# Mutating a minibinder against a Deinococcus VRR-NUC domain-containing protein

The target was a VRR-NUC domain-containing protein from Deinococcus.

Target sequence: MDLTEAETEAQISDILIRHGWYPVKTDAALVIRGRGRVPRSHIPQGFPDMTYLLALSGTPLCLAALVETKTVTGKLSDAQTAKHAELRDLYGIRTHVLREPAQALALVGEGRRVVGLLRDRQQGRGP

Starting binder sequence: RRFRRVDAYFGTGRFPDEEEPIDLAVPAGDPAEARRLVERARRQLPPDFEISSPNDEPLFTPEIPEDFQ

Modelled complex:
């Protein structure tokens, strides 16, 4: 049984939130109905729908995961394809195309590994 | 829960024994602040974790919790 894109995104977000990631909705969709109704700032066309941030405690840095959620058969639009390429080629930033919630576990694992390595290297360096 | 709007500057981190870099974000008010924050992070983190200079332009301006760290 295939989930919708919205259901997949919601489940991905739930997994990441449970593991300390903060979800930022970064799609280009704007609410045009009212004034002052733009909680997100300017978002470039084709930018990944979600950006998940994991704070590295005690530092001003976050791990970042730019995530485009698609259904099993969904395709990137031309704008998405171009923006993902721009992010990679000009900025060196990866994008992640996720099609099922379990794929969020790779990001959870990445975050745990990075946090653990940083902690171990900092604490284990002393004799 | 309070929120603030900040620019997000991107960079990468790399452990010397790993092939894939790690995407990093630096919430900051301007690029000079982002650079200062990265320099501070370099002193707080293991020196073999190589942190790039952040991008000169923000990629987006999220609203994040003021207590996010």
């Amino acid at each position: 049984m295939d989930l919708t894109e919205a259901e997949t995104e919601a489940q991905i977000s739930d997994i990441l939130i449970r593991h300390g990631w903060y979800p930022v909705k970064t799609d280009a969709a704007l609410v045009i109905r009212g004034r002052g109704r733009v909680p997100r700032s300017h978002i470039p066309q084709g930018f990944p729908d979600m950006t998940y941030l994991l704070a590295l405690s005690g530092t001003p840095l976050c791990l970042a995961a730019l995530v485009e959620t698609k259904t099993v058969t969904g395709k990137l639009s031309d704008a998405q394809t171009a923006k993902h390429a721009e992010l990679r080629d000009l900025y060196g930033i990866r994008t992640h195309v996720l099609r099922e919630p379990a794929q969020a576990l790779a990001l959870v694992g990445e975050g745990r590994r990075v946090v653990g390595l940083l902690r171990d290297r900092q604490q284990g360096r002393g004799p | 829960r309070r929120f603030r709007r900040v620019d997000a500057y991107f960079g990468t981190g790399r452990f010397p024994d790993e092939e894939e870099p790690i995407d990093l974000a630096v919430p900051a008010g301007d690029p000079a602040e982002a650079r200062r924050l990265v320099e501070r992070a370099r002193r707080q983190l293991p020196p073999d974790f190589e942190i790039s200079s952040p991008n000169d332009e923000p990629l987006f301006t999220p609203e994040i919790p003021e207590d996010f760290q």

All structures and effects described here were computed, and none was measured in an experiment.

## Round 1

The binder's mutations were phenylalanine 3 to tyrosine, arginine 5 to leucine, glutamate 18 to glycine and glycine 29 to alanine. Phe3 had packed against target Tyr22, and Glu18 had formed a salt bridge with target Arg113.

Predicted affinity was essentially unchanged, so the starting design remained the running best. Tyr3 only grazed the target and Gly18 made no steady contact, but binder Glu19 took over the salt bridge, which may have compensated.

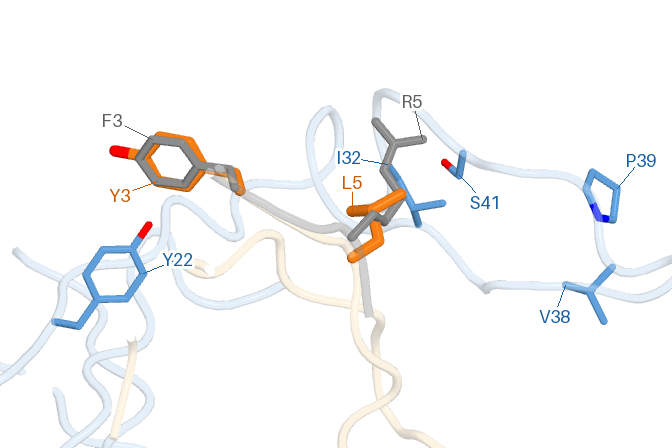
Arginine 5 to leucine and phenylalanine 3 to tyrosine near target Tyr22 and Pro39, with old side chains gray, new ones orange and target residues blue. In every panel, a dashed line is a polar contact in that particular model; the text counts only contacts that most of the models share.

## Round 2

This round changed phenylalanine 3 to leucine, proline 21 to glutamate and arginine 35 to glutamate. Phe3 had rested on target Tyr22, Pro21 had brushed target Arg94, and Arg35 had no steady partner.

Predicted affinity decreased sharply, and the variant was discarded. It could not be placed reliably on the target, so there were no contacts to explain the loss.

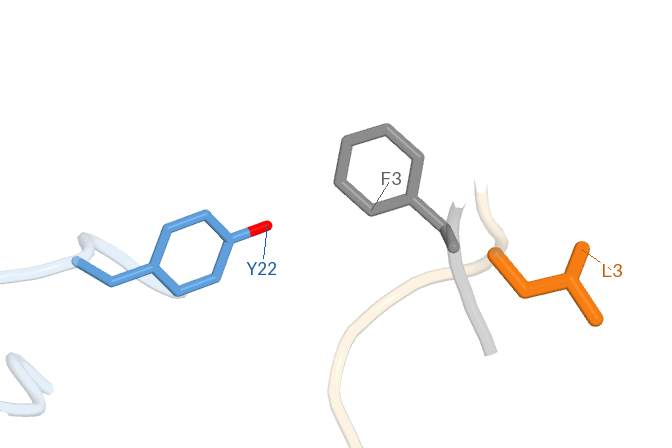
Phenylalanine 3 to leucine beside target Tyr22, overlaid on the earlier pose.

## Round 3

The mutations were phenylalanine 3 to glutamine, phenylalanine 15 to aspartate, phenylalanine 60 to serine and glutamine 69 to leucine. Phe3 had touched target Tyr22, Phe15 had covered target Val114, Leu117, Leu118 and Arg121, and Phe60 had met target Thr26 and Thr51.

A large decrease in predicted affinity ruled this variant out. Its binding position was uncertain, plausibly because polar side chains replaced so much aromatic packing at once.

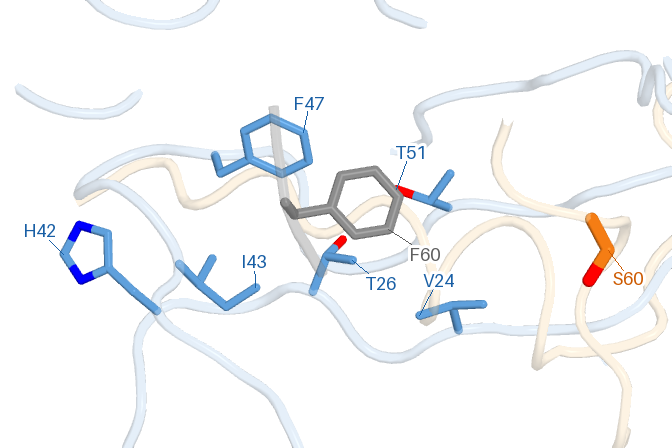
Phenylalanine 60 to serine near target Val24, Thr26 and Thr51, overlaid on the earlier pose.

## Round 4

Arginine 5 went to phenylalanine, phenylalanine 10 to isoleucine, phenylalanine 15 to arginine and proline 62 to isoleucine. Phe10 had packed on target Ala64, Leu66 and Ile93, Phe15 on the target helix around Leu117, and Pro62 on target Val24.

Predicted affinity probably decreased, and the starting design stayed. Phe5 reached target Pro39, but Ile10 retained only target Ile93, and Arg15 brought positive charge close to target Arg113. Thinner packing and repulsion may both have contributed.

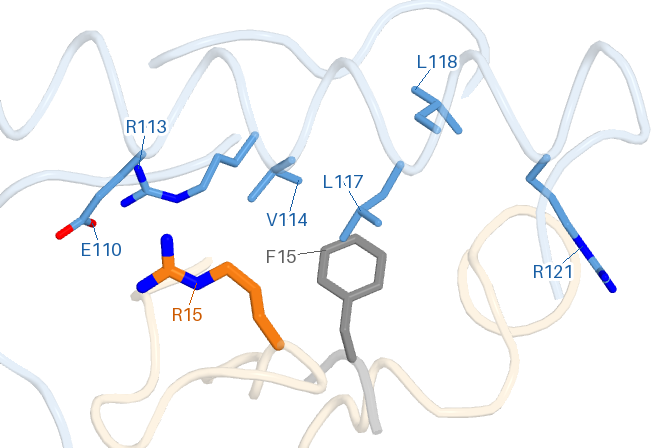
Phenylalanine 15 to arginine near target Arg113, Val114, Leu117 and Arg121.

## Round 5

Next came leucine 37 to isoleucine, aspartate 48 to methionine and glutamate 63 to aspartate. Leu37 had touched target Pro60, Asp48 had paired with target Arg121, and Glu63 had made a backbone hydrogen bond to target Tyr22.

The variant was dropped after a steep decrease in predicted affinity. Ile37 kept its contact, but uncharged Met48 could not form the salt bridge, and binder Asp63 and Ile64 loosened from target Tyr22. Either loss could have mattered.

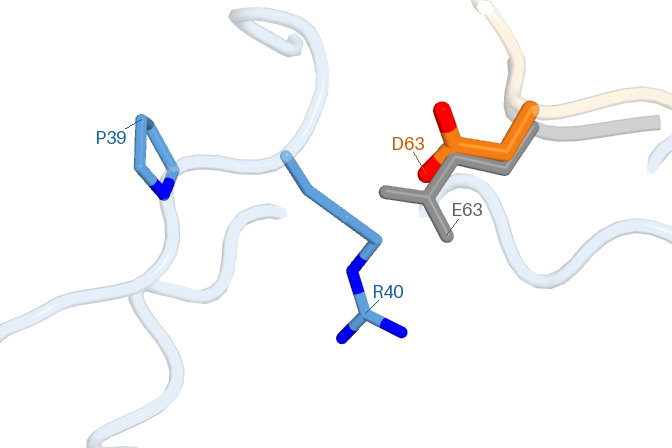
Glutamate 63 to aspartate near target Pro39 and Arg40.

## Round 6

This variant combined arginine 5 to proline, phenylalanine 10 to tyrosine and aspartate 17 to leucine. Arg5 had no steady contact, Phe10 had lain against target Ala64, Leu66 and Ile93, and Asp17 had bridged to target Arg121.

Predicted affinity decreased greatly, so nothing was kept. Tyr10 held only target Ile93, and the salt bridge vanished. A hydroxyl may suit that nonpolar patch poorly, and proline may have disturbed the binder's first strand.

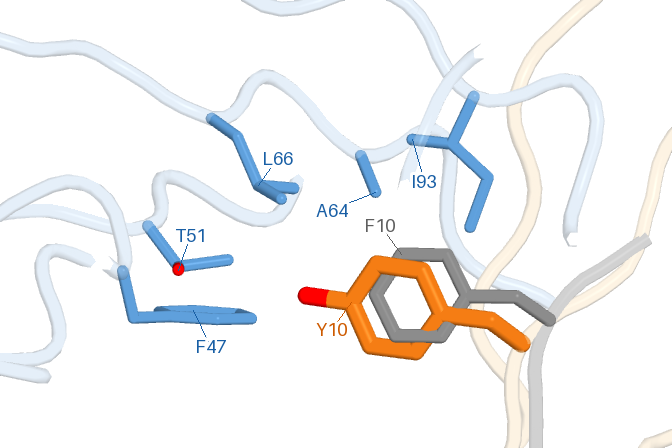
Phenylalanine 10 to tyrosine beside target Ala64, Leu66 and Ile93.

## Round 7

The round tested aspartate 23 to isoleucine, valine 26 to phenylalanine and proline 62 to leucine. Asp23 had hydrogen-bonded to the backbone of target Ala64 and Arg94. Val26 had touched target Leu61, and Pro62 target Val24.

The outcome was a large decrease in predicted affinity, leaving the running best in place. Ile23 preserved the backbone pairing with Ala64 but lost the bond to Arg94, and binder Leu24 left target Leu63. Position 23 may need a hydrogen-bonding side chain, though bulky Phe26 could also have interfered.

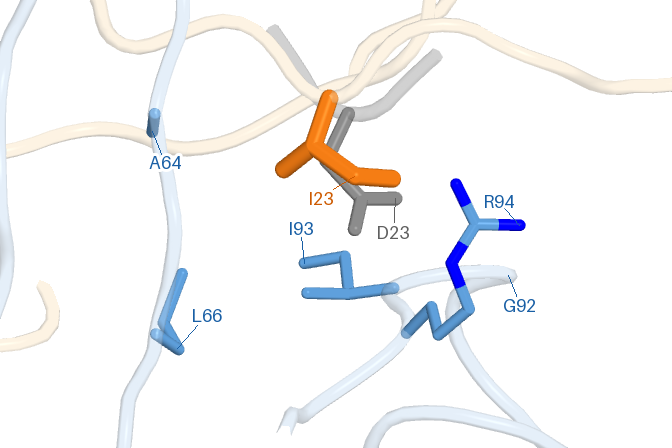
Aspartate 23 to isoleucine near target Ala64, Ile93 and Arg94.

## Round 8

The mutations were threonine 12 to leucine, leucine 37 to valine, leucine 45 to isoleucine and phenylalanine 60 to tyrosine. On the target, Thr12 had grazed Gly92, Leu37 had touched Pro60, Leu45 had spanned Thr59 and Leu118, and Phe60 had met Thr26 and Thr51.

Predicted affinity decreased substantially, and the set was rejected. Ile45 lost target Leu118, Tyr60 lost target Thr51, and binder Gln44 lost its hydrogen bond to target Gly58. Modest changes of shape apparently added up to a looser fit.

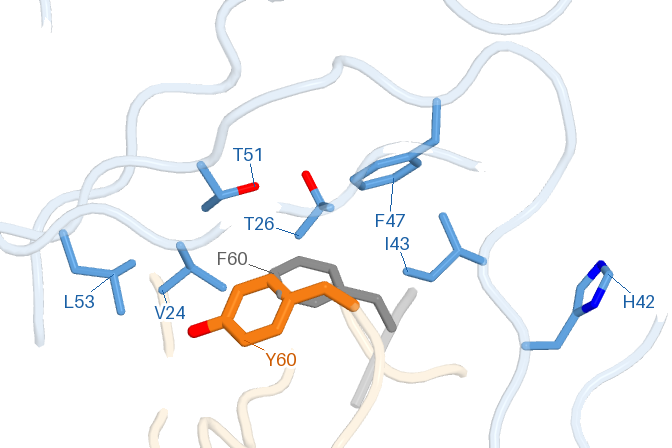
Phenylalanine 60 to tyrosine near target Thr26, Phe47 and Thr51.

## Round 9

Phenylalanine 49 went to glutamine, glutamate 63 to arginine and proline 65 to methionine. Phe49 had packed on target Leu118, while Glu63 and Pro65 had both engaged target Tyr22.

With predicted affinity greatly decreased, this variant was also set aside. No dependable binding arrangement emerged, so the cause remained unclear.

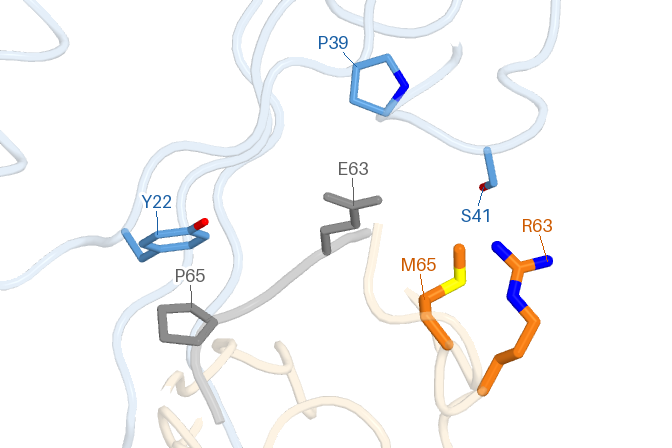
Glutamate 63 to arginine and proline 65 to methionine near target Tyr22 and Pro39, overlaid on the earlier pose.

## Round 10

This round changed aspartate 23 to glutamate, leucine 24 to tryptophan and isoleucine 51 to leucine. Asp23 had bonded to target Ala64 and Arg94, Leu24 had packed on target Leu63, and Ile51 had skimmed target Leu61.

Predicted affinity held about level, and the starting design stayed. The longer Glu23 kept both hydrogen bonds and added a salt bridge to Arg94, while Trp24 and Leu51 packed on target Leu61. Binder Glu63 lost its bond to target Tyr22, perhaps offsetting those gains.

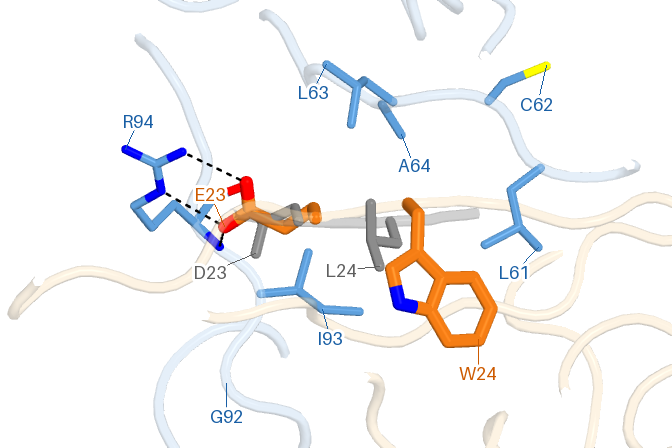
Aspartate 23 to glutamate and leucine 24 to tryptophan near target Leu61, Leu63 and Arg94.

## Round 11

The variant carried phenylalanine 3 to leucine, glycine 11 to leucine and phenylalanine 15 to methionine. Phe3 had touched target Tyr22, Gly11 had no steady contact, and Phe15 had covered the target helix from Val114 to Arg121.

Predicted affinity increased, and all three mutations entered the new running best. Leu11 packed on target Leu61, and binder Val26 gained target Pro60. Leu3 merely grazed Tyr22 and Met15 held only Leu117, so adding a nonpolar side chain where glycine had none was the likeliest benefit, although it was not tested alone.

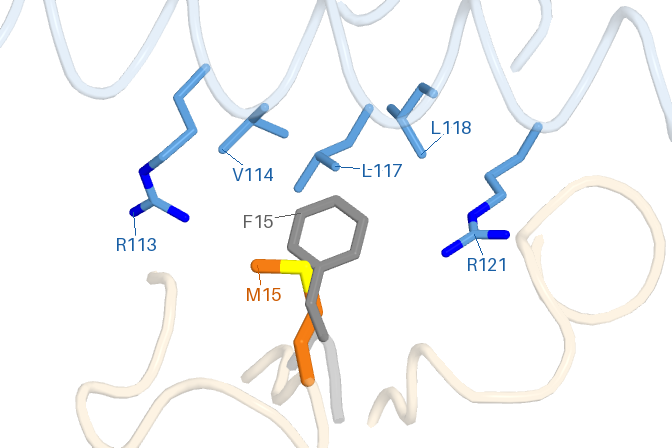
Phenylalanine 15 to methionine beside target Val114, Leu117 and Leu118.

## Round 12

On that new background came glutamate 20 to proline, proline 62 to leucine and glutamate 63 to aspartate. Glu20 had brushed target Arg94, Pro62 had touched target Val24, and Glu63 had bonded to target Tyr22.

Predicted affinity barely moved, and the running best stood. Leu62 and Asp63 preserved the old contacts, while gains and losses elsewhere seemed to balance. Their tolerance here suggested that the other mutations in rounds 5 and 7 had driven those decreases.

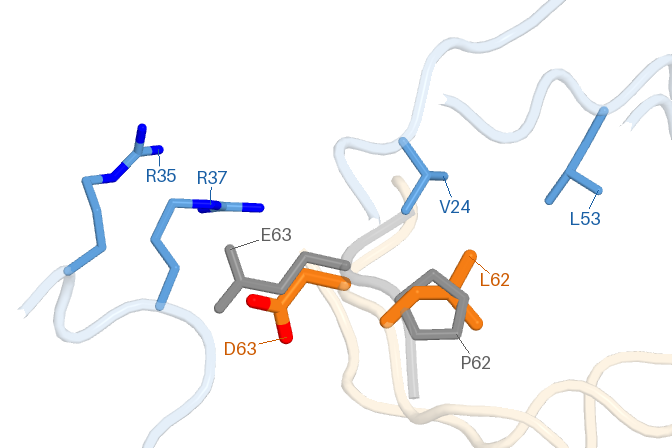
Proline 62 to leucine and glutamate 63 to aspartate near target Val24, Arg35 and Arg37.

## Round 13

The mutations were glutamate 20 to glutamine, proline 27 to leucine, phenylalanine 49 to asparagine and glutamine 69 to aspartate. In the running best, Phe49 had no steady contact and the others touched the target only lightly.

There was no clear change in predicted affinity, so none was adopted. Gln20 gained a hydrogen bond to target Arg94, while binder Val26 lost target Leu61. These positions probably contributed little on this background.

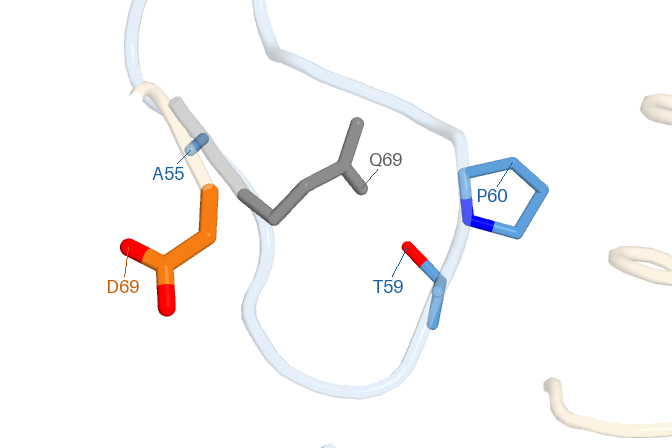
Glutamine 69 to aspartate near target Ala55, Thr59 and Pro60.

## Round 14

Arginine 5 went to leucine, glutamine 44 to leucine and glutamate 63 to proline. Gln44 had hydrogen-bonded to the backbone of target Gly58, and Glu63 had used its own backbone to bond to target Tyr22.

Predicted affinity decreased, and the variant was dropped. Both bonds disappeared, though Leu44 still packed on target Thr59 and made a backbone bond to target Gln122. Leucine lacks glutamine's side-chain amide and proline lacks a backbone NH, which could explain the losses.

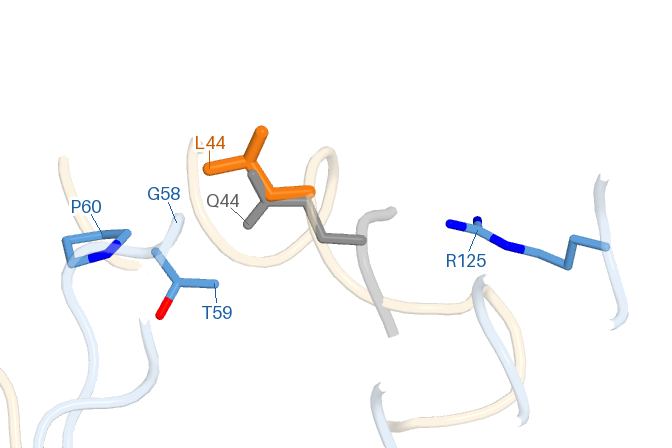
Glutamine 44 to leucine beside target Gly58, Thr59 and Pro60.

## Round 15

This round combined alanine 25 to glutamate, leucine 45 to glutamate and glutamate 63 to aspartate. Ala25 had paired backbones with target Cys62, Leu45 had packed on target Leu118, and Glu63 had bonded to target Tyr22.

A large decrease in predicted affinity left the running best untouched. The variant had no trustworthy placement. Since Asp63 had been tolerated in round 12, the likelier cause was charge introduced against nonpolar surface at position 25, 45 or both.

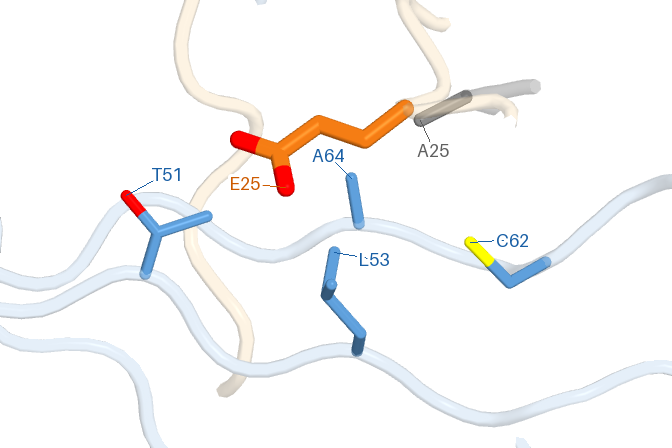
Alanine 25 to glutamate near target Leu53, Cys62 and Ala64, overlaid on the earlier pose.

## Round 16

The mutations were methionine 15 to phenylalanine, proline 16 to arginine, proline 27 to leucine and isoleucine 64 to valine. Met15 had touched target Leu117, Pro16 had no steady partner, Pro27 had grazed target Pro60, and Ile64 had packed on target Tyr22.

Predicted affinity increased, making this the running best with all four mutations. Phe15 again covered target Val114, Leu117, Leu118 and Arg121, and binder Asp17 regained its salt bridge to Arg121. Val64 kept Tyr22, while Arg16 and Leu27 made no steady contact. The broad ring, now combined with binder Leu11, was the most plausible contributor.

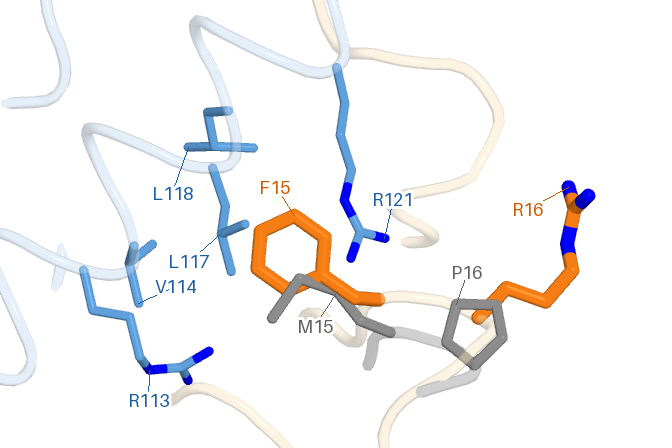
Methionine 15 to phenylalanine and proline 16 to arginine near target Val114, Leu117, Leu118 and Arg121.

## Round 17

The round tested leucine 3 to glutamine, alanine 25 to arginine, leucine 37 to methionine and aspartate 48 to phenylalanine. On the target, Leu3 had grazed Tyr22, Ala25 had paired with Cys62, Leu37 had touched Pro60, and Asp48 had bridged to Arg121.

The variant was rejected because predicted affinity decreased. Phe48 gave up the salt bridge. Arg25 kept the backbone pairing and packed on target Ala64, while binder Phe10 lost target Ala64 and Leu66, suggesting that the long arginine crowded it out.

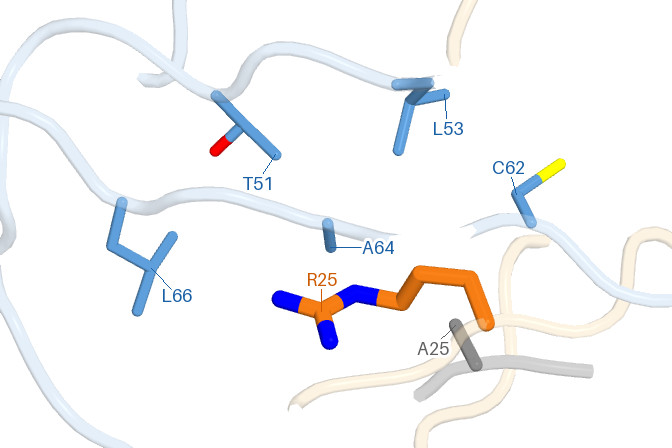
Alanine 25 to arginine near target Cys62, Ala64 and Leu66.

## What the predictions favor for this target

The best design overall came from round 16, with a confidently modelled interface and a large increase in predicted affinity over the start. It carried Leu3, Leu11, Arg16, Leu27 and Val64, with Phe15 restored.

Final sequence: RRLRRVDAYFLTGRFRDEEEPIDLAVLAGDPAEARRLVERARRQLPPDFEISSPNDEPLFTPEVPEDFQ

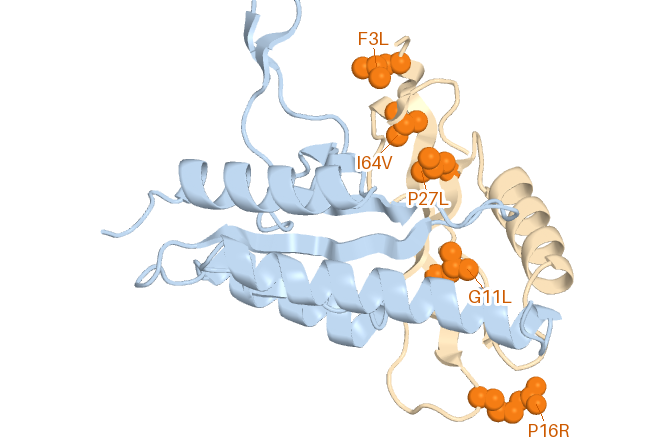
The final complex, with the target pale blue, the binder pale orange and side chains that differ from the start as orange spheres.

Because mutations came in groups, the preferences at single positions were inferred. The predictions favored a binder strand pairing with target Cys62 and Ala64, with a small residue at position 25 and an acidic hydrogen-bonding one at 23. Around it they favored nonpolar packing: Phe10 on target Ala64, Leu66 and Ile93, Leu11 on target Leu61, Phe15 and Leu45 on the target helix around Leu118, and Phe60 near target Thr51.

Among polar contacts, they favored Asp17 and Asp48 facing target Arg121, Gln44 bonding to target Gly58, and a backbone at position 63 able to bond to target Tyr22. They argued against charge at positions 15, 25 and 45, nonpolar replacements at 17, 23, 44 and 48, tyrosine at 10 or 60, and proline at 63.